# Fitting a minibinder to the strands and loops of a cupin

How can a small helical protein cover a surface that mixes oily side chains with charges and exposed backbone? This site on a bacterial cupin domain-containing protein poses that problem: nonpolar groups benefit from burial, while polar groups need partners to replace the water they lose.

Target sequence: MDITPSGSRPSESGSPEYFTGRVRLDPLLSSPEPARLRGAQVTFEPGAHTAWHTHPLGQTLIVTAGQGRAQTRGGPVRVLRPGDVVWFAPDEEHWHGASPQTGMSHIALQEALDGSVVTWLDLVADGDYTASPED

Starting minibinder, 83 residues: SEEEEEREDRQIIFMFVMMYGDYDLLDPASGSEEDRYERMLRRARKELRRALRAGKKDSKEVRFLKRAIRALKNMLRRVRRRQ

Co-folded model of the target and the binder:
Amino acid sequence: MDITPSGSRPSESGSPEYFTGRVRLDPLLSSPEPARLRGAQVTFEPGAHTAWHTHPLGQTLIVTAGQGRAQTRGGPVRVLRPGDVVWFAPDEEHWHGASPQTGMSHIALQEALDGSVVTWLDLVADGDYTASPED
Amino acid sequence: SEEEEEREDRQIIFMFVMMYGDYDLLDPASGSEEDRYERMLRRARKELRRALRAGKKDSKEVRFLKRAIRALKNMLRRVRRRQ
Repeated sequence: MDITPSGSRPSESGSPEYFTGRVRLDPLLSSPEPARLRGAQVTFEPGAHTAWHTHPLGQTLIVTAGQGRAQTRGGPVRVLRPGDVVWFAPDEEHWHGASPQTGMSHIALQEALDGSVVTWLDLVADGDYTASPED
Repeated sequence: SEEEEEREDRQIIFMFVMMYGDYDLLDPASGSEEDRYERMLRRARKELRRALRAGKKDSKEVRFLKRAIRALKNMLRRVRRRQ
């Protein structure tokens, strides 16, 4: 049994190449082989969000605080609330982040495939981010 | 300044580990700073070769990997200089 104490790993801001606005990344877990799970706590200031991206084996978000939003390419913006569990399928293009007015935190879980967990695409256009959500 | 450049290099290396690495590479308990950067550099070079073989020469991924390699080389130089 291994316990990684809260706050014992480095924390960094997200790169503006892949994030709009202020985003905090806190690594949580990196399972030893043969497992390939990777997990992080991600905290978004109001308005902050990821670029469009995919995960080769999908991604799960567990919303822990605030209010967020997410969208798959071609779909509507959806509001995310604490306790929501979001599943993005393998190779499904998506973004996620905080609402314009409220910060948001979530745990992200994804698996590495051939050593990579993510493929980053273009930044989200303002018109996509600000689109009226469908609840 | 040198301090600002080092901070930027650390941020790039952190993103590299988040995208490709084992998070233990960020943990001081997993090895010396020099050893951890050397392992990261070997991995970044492997990933760059893989991306180039896949025909991604002008991609965002290749540009990022080149920046990560440069940042890792800079950090190794700094660490070795301080010893």

All structures and outcomes here are computed, reflecting predicted interface quality without experimental support. Each candidate makes swaps in the parent, the best design so far, and those swaps carry forward only if it becomes the new parent.

## The first helix and its neighboring helices

Problem: What follows from F14T and M18W in the binder's first helix, with R50Y in its second?

Solution: A large predicted loss. In the parent, Phe14 rests against target Glu12, Leu25 and Pro27, binder Met18 shares that proline, and binder Arg50 hydrogen-bonds to the backbone of target Asp114. The candidate cannot be placed reliably, so its contacts are unknown. Threonine may be too small to replace the ring, though no swap is isolated.

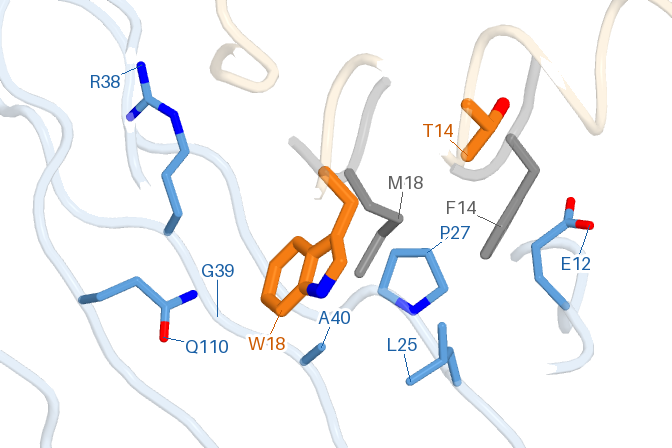
M18W and F14T near target Glu12, Leu25 and Pro27, with old side chains gray, new ones orange and target residues blue. Dashes in these pictures mark polar contacts in a single prediction; the discussion ignores those that don't recur across predictions.

Problem: How does the binder respond to E47Q in helix 2 and L72A in helix 3?

Solution: Predicted affinity is higher, making this the parent. Binder Glu47 only grazes target Asp114, whereas Gln47 hydrogen-bonds to its backbone. An amide supplies a donor and removes a negative charge near an acid, which plausibly helps. Binder position 72 has no persistent contact either way, and binder Arg43 loses its bond to the backbone of target Gly115.

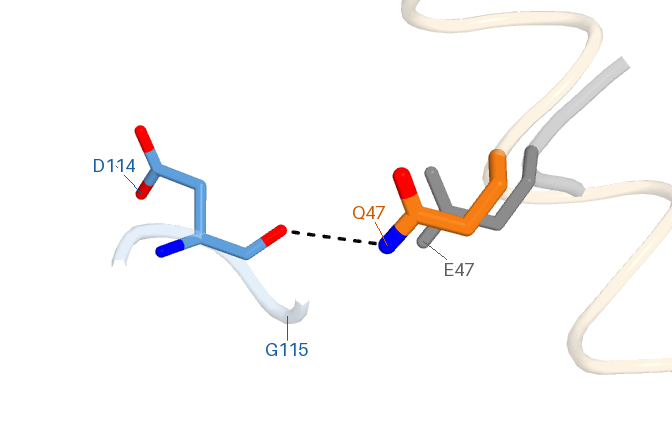
E47Q beside target Asp114 and Gly115.

Problem: What happens when two binder phenylalanines change, through F14N in helix 1 and F64L in helix 3?

Solution: Predicted affinity is far lower, and no dependable pose emerges. The swaps remove the rings lying against target Glu12, Leu25 and Pro27 at one spot and target Tyr18 at another. Polar asparagine seems poorly suited to covering leucine and proline, but either swap could contribute.

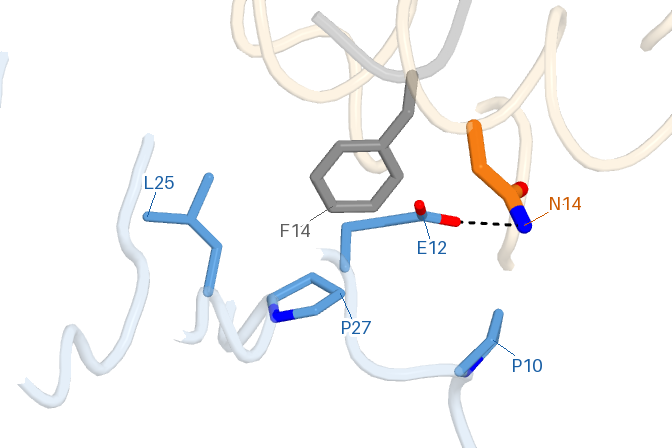
F14N with target Pro10, Glu12, Leu25 and Pro27.

Problem: Where do R43L and R45Q in helix 2, plus V62A in helix 3, leave the design?

Solution: Predicted affinity is essentially unchanged, and the parent stays. None of these positions holds a lasting target contact before or after, which may explain the tolerance.

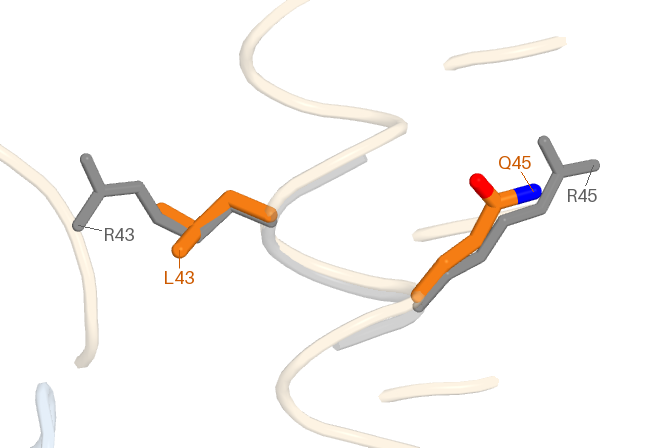
R43L and R45Q, with no target residue near enough to draw.

## Helix 1 and the loop beyond it

Problem: What comes of pairing F14R with the binder loop swap L26V?

Solution: The predicted loss is large. The parent's Leu26 leans on target Pro10, while its Phe14 covers the patch around target Leu25 and Pro27. Arginine there could mean burying a charge, and valine has less reach than leucine. Without a trustworthy pose, both explanations remain inferences.

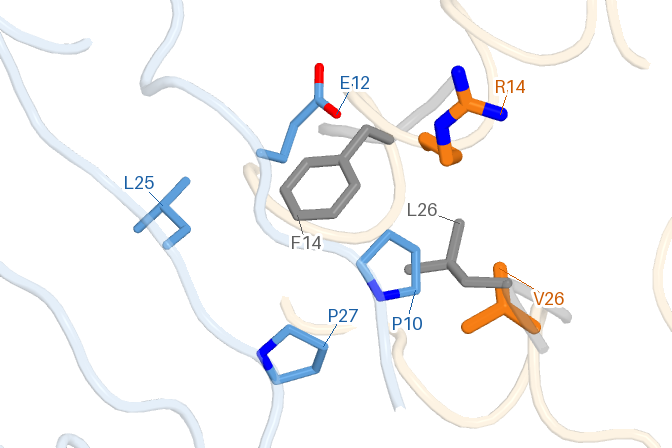
F14R and L26V near target Pro10, Glu12, Leu25 and Pro27.

Problem: How do the aromatic swaps M18Y in helix 1 and D24Y and L26F in the loop fare?

Solution: They give much lower predicted affinity. Binder Tyr18 meets target Leu25 and Ala40, leaving the target Pro27 that methionine covers. Binder position 24 trades a glancing contact with target Arg9 for equally faint ones with target Ser30 and Pro32, while binder Phe26 keeps target Pro10. Binder Tyr23 and Phe64 lose their packing against target Arg9 and Tyr18, respectively, suggesting that the added bulk shifts the fit.

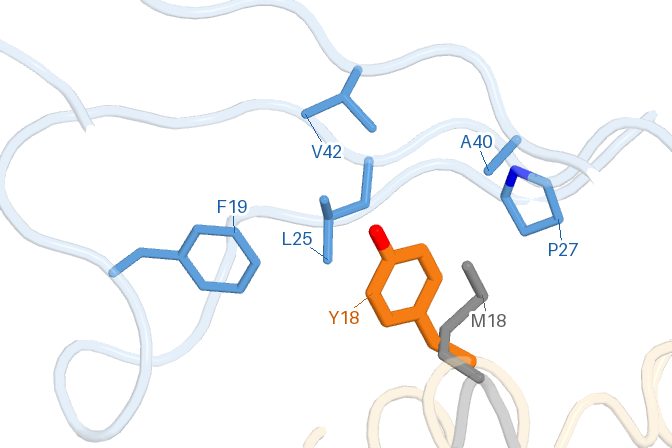
M18Y among target Phe19, Leu25, Pro27, Ala40 and Val42.

Problem: What do E5A and Q11H, both in helix 1, do?

Solution: They bring a predicted gain and are carried forward. Binder Gln11 merely brushes target Glu12; His11 sits against target Glu12 and Ser15 and hydrogen-bonds to the backbone of target Ser13. A flat, polar ring can do both jobs, which may suit this loop. Binder Phe14, Met15 and Met19 also gain packing with target Pro10, Leu25 and Tyr18, respectively. Binder position 5 has no regular partner, though its contribution is not separated.

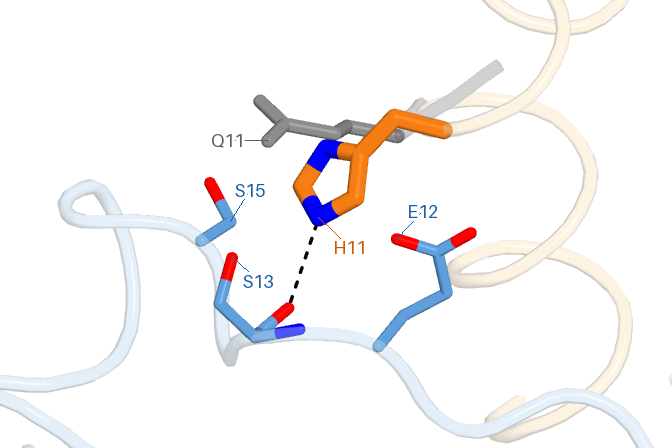
Q11H beside target Glu12, Ser13 and Ser15.

Problem: Suppose H11R in helix 1 accompanies G21N in the loop. What results?

Solution: Predicted affinity is far lower, with no credible docking arrangement. Arginine may fail to reproduce histidine's compact fit around target Ser13. The parent's Gly21 bonds through its backbone to target Arg38, and adding a side chain could disturb that geometry.

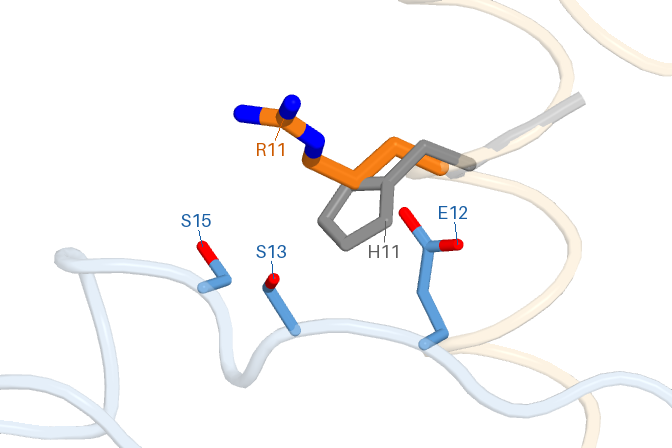
H11R with target Glu12, Ser13 and Ser15.

Problem: What is the effect of one swap per helix: M19Q, R43S and I69V?

Solution: A large loss is predicted. Binder Met19 nestles against target Tyr18, Val118 and Trp120. Gln19 keeps target Val118 and the backbone bond to target Val117 but loses both aromatic partners, perhaps because an amide suits them less than a thioether. Binder positions 43 and 69 remain without stable contacts. Elsewhere, binder Asp22 loses its salt bridge to target Arg38, and binder Gln47 exchanges its bond to target Asp114 for packing against target Gly115.

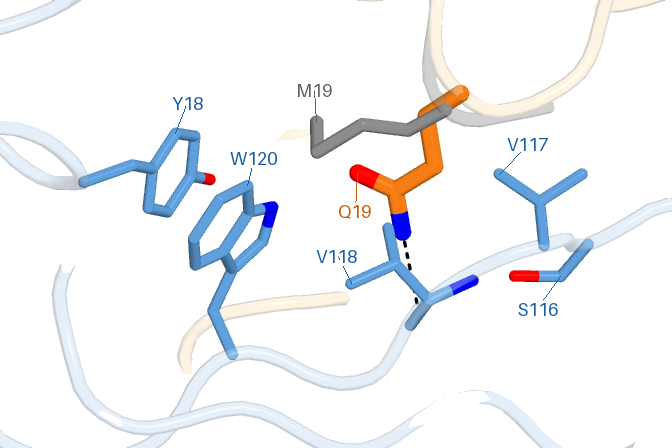
M19Q near target Tyr18, Val117, Val118 and Trp120.

Problem: How about M19V and Y20N at the end of helix 1, with Y23S in the loop?

Solution: Predicted affinity drops steeply, and the binder's placement becomes uncertain. The parent's Tyr23 spans target Arg9, Pro27, Leu29, Ser30 and Arg38, and its Tyr20 touches target Ser116. Shrinking both along with binder Met19 probably removes too much contact surface.

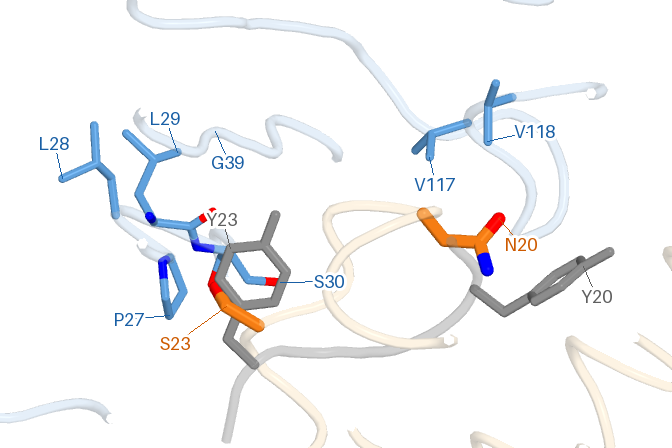
Y23S and Y20N near target Pro27, Leu29, Ser30, Val117 and Val118.

## The helical bundle and the interface rim

Problem: What follows from I12T in helix 1 with V62G and V79A in helix 3?

Solution: Predicted affinity is higher, and this candidate becomes the parent. None of these positions consistently touches the target, before or after. Binder Asp22 gives up its salt bridge with target Arg38 and hydrogen-bonds to target Ser30, but the contacts do not clearly explain the gain.

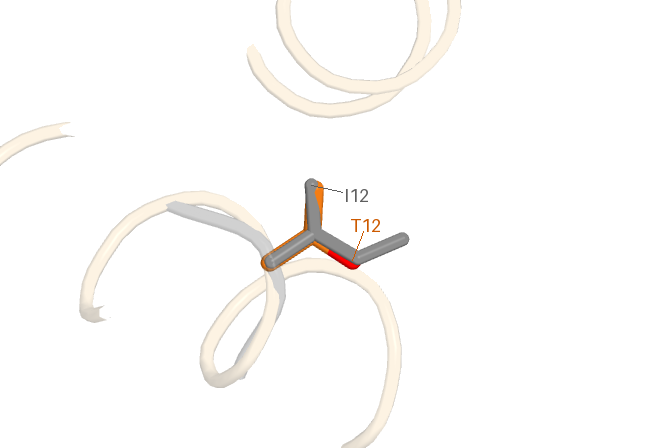
I12T, with no target residue within drawing range.

Problem: How does Y23E in the loop combine with K60Y in helix 3?

Solution: The pair produces a large predicted loss, leaving no reliable pose. The parent's Lys60 bonds to the backbones of target Glu17 and Leu121 and lies along target Glu17 and Tyr18, an arrangement tyrosine may not match. Glutamate at binder position 23 would put charge where a ring covers target Pro27 and Leu29.

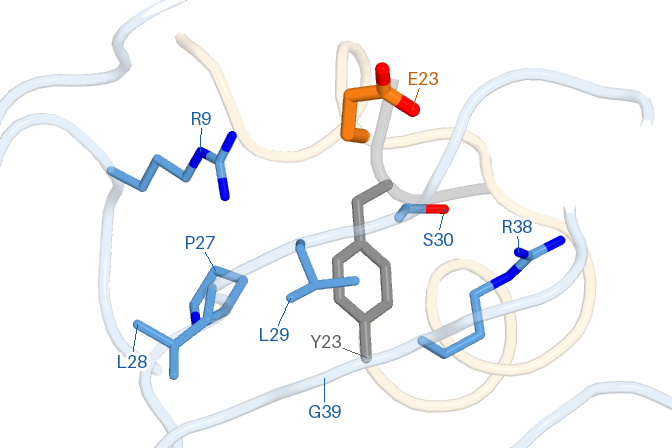
Y23E among target Arg9, Pro27, Leu29, Ser30 and Arg38.

Problem: What happens with H11N in helix 1 and F64H and K66R in helix 3?

Solution: Predicted affinity is lower. Binder Asn11 preserves the bond to target Ser13 but loses histidine's packing, suggesting that the ring matters too. Binder His64 gains packing and a hydrogen bond with target Tyr18, which phenylalanine only skims, while binder position 66 stays unengaged. Binder Phe14 loses target Pro10, and binder Lys60 gains target Trp120 but drops its bond to target Glu17.

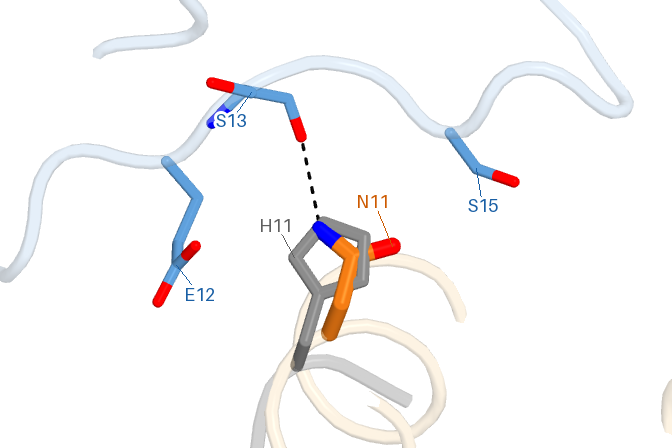
H11N beside target Glu12, Ser13 and Ser15.

## Around the target's aromatic and acidic loop residues

Problem: What do M15Y, Q47F and F64Y, one in each helix, yield?

Solution: A large predicted loss. Binder Tyr15 retains methionine's partners, target Ser15, Tyr18 and Leu25, adding target Gly14 and Phe19 and bonds to the backbones of target Ser13 and Ser15. However, binder Phe47 rests on target Gly115 without glutamine's bond to target Asp114, and binder Tyr64 still scarcely reaches target Tyr18. Binder Phe14, Met19 and Arg50 lose packing with target Pro10, Tyr18 and Asp114, respectively. These losses may outweigh the local additions.

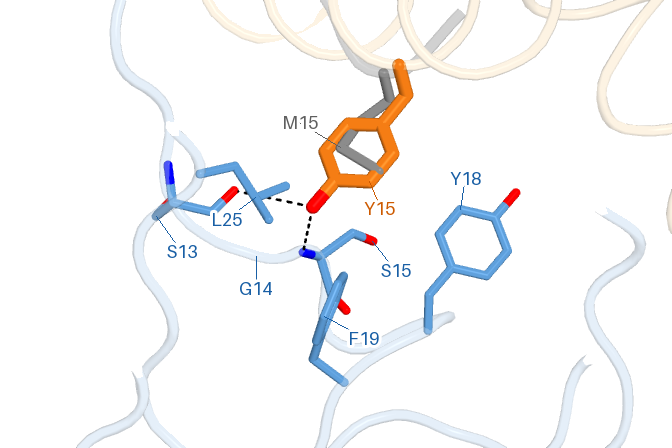
M15Y near target Ser13, Ser15, Tyr18, Phe19 and Leu25.

Problem: Where does F14D in helix 1 lead alongside R67Q in helix 3?

Solution: To far lower predicted affinity, without a convincing pose. Aspartate would bring charge to the largely nonpolar patch under binder Phe14, and neutral glutamine cannot keep binder Arg67's salt bridge to target Glu17. Either could be costly.

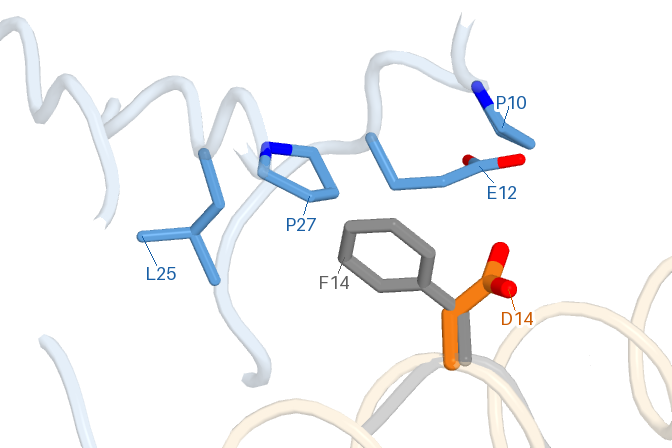
F14D laid onto the parent's pose, with target Pro10, Glu12, Leu25 and Pro27.

Problem: How does M19Q in helix 1 fare with Q47S in helix 2?

Solution: The result is a predicted loss. Binder Gln19 keeps its contacts with target Val117 and Val118 and adds hydrogen bonds to target Ser116 and the Val118 backbone, yet again loses target Tyr18 and Trp120. Binder Ser47, apparently too short, lacks the bond to target Asp114. The new bonds seem insufficient compensation.

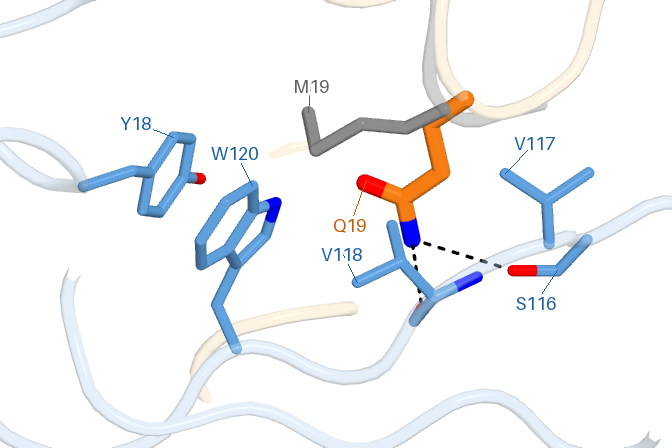
M19Q with target Tyr18, Ser116, Val117, Val118 and Trp120.

## The whole interface

The best design carries E5A, Q11H, I12T, E47Q, V62G, L72A and V79A, with a confidently modelled interface and far higher predicted affinity than the start.

Final sequence: SEEEAEREDRHTIFMFVMMYGDYDLLDPASGSEEDRYERMLRRARKQLRRALRAGKKDSKEGRFLKRAIRAAKNMLRRARRRQ

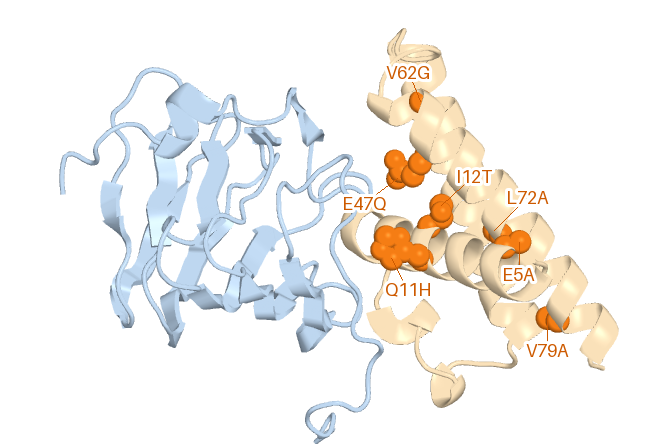
The final complex, with the target pale blue, the binder pale orange and side chains that differ from the start as orange spheres.

What does this target want? The predictions favor a nonpolar center on the binder: aromatic Phe14 and Tyr23 around target Pro27, flexible Met15 and Met18 nearby, and Met19 reaching target Tyr18 and Trp120. Around it, they favor binder groups that bond to target backbone, namely His11's ring, Gln47's amide and Lys60's amine. The best design also keeps its Gly21, and its Arg50 and Arg67 opposite target Asp114 and Glu17.

Because swaps come in groups, advice on single positions is inferred. The predictions disfavor polar or charged replacements at binder positions 14 and 23, glutamine at 19, bulky rings at 15 and 18, and extra hydrogen bonds gained at the expense of existing packing.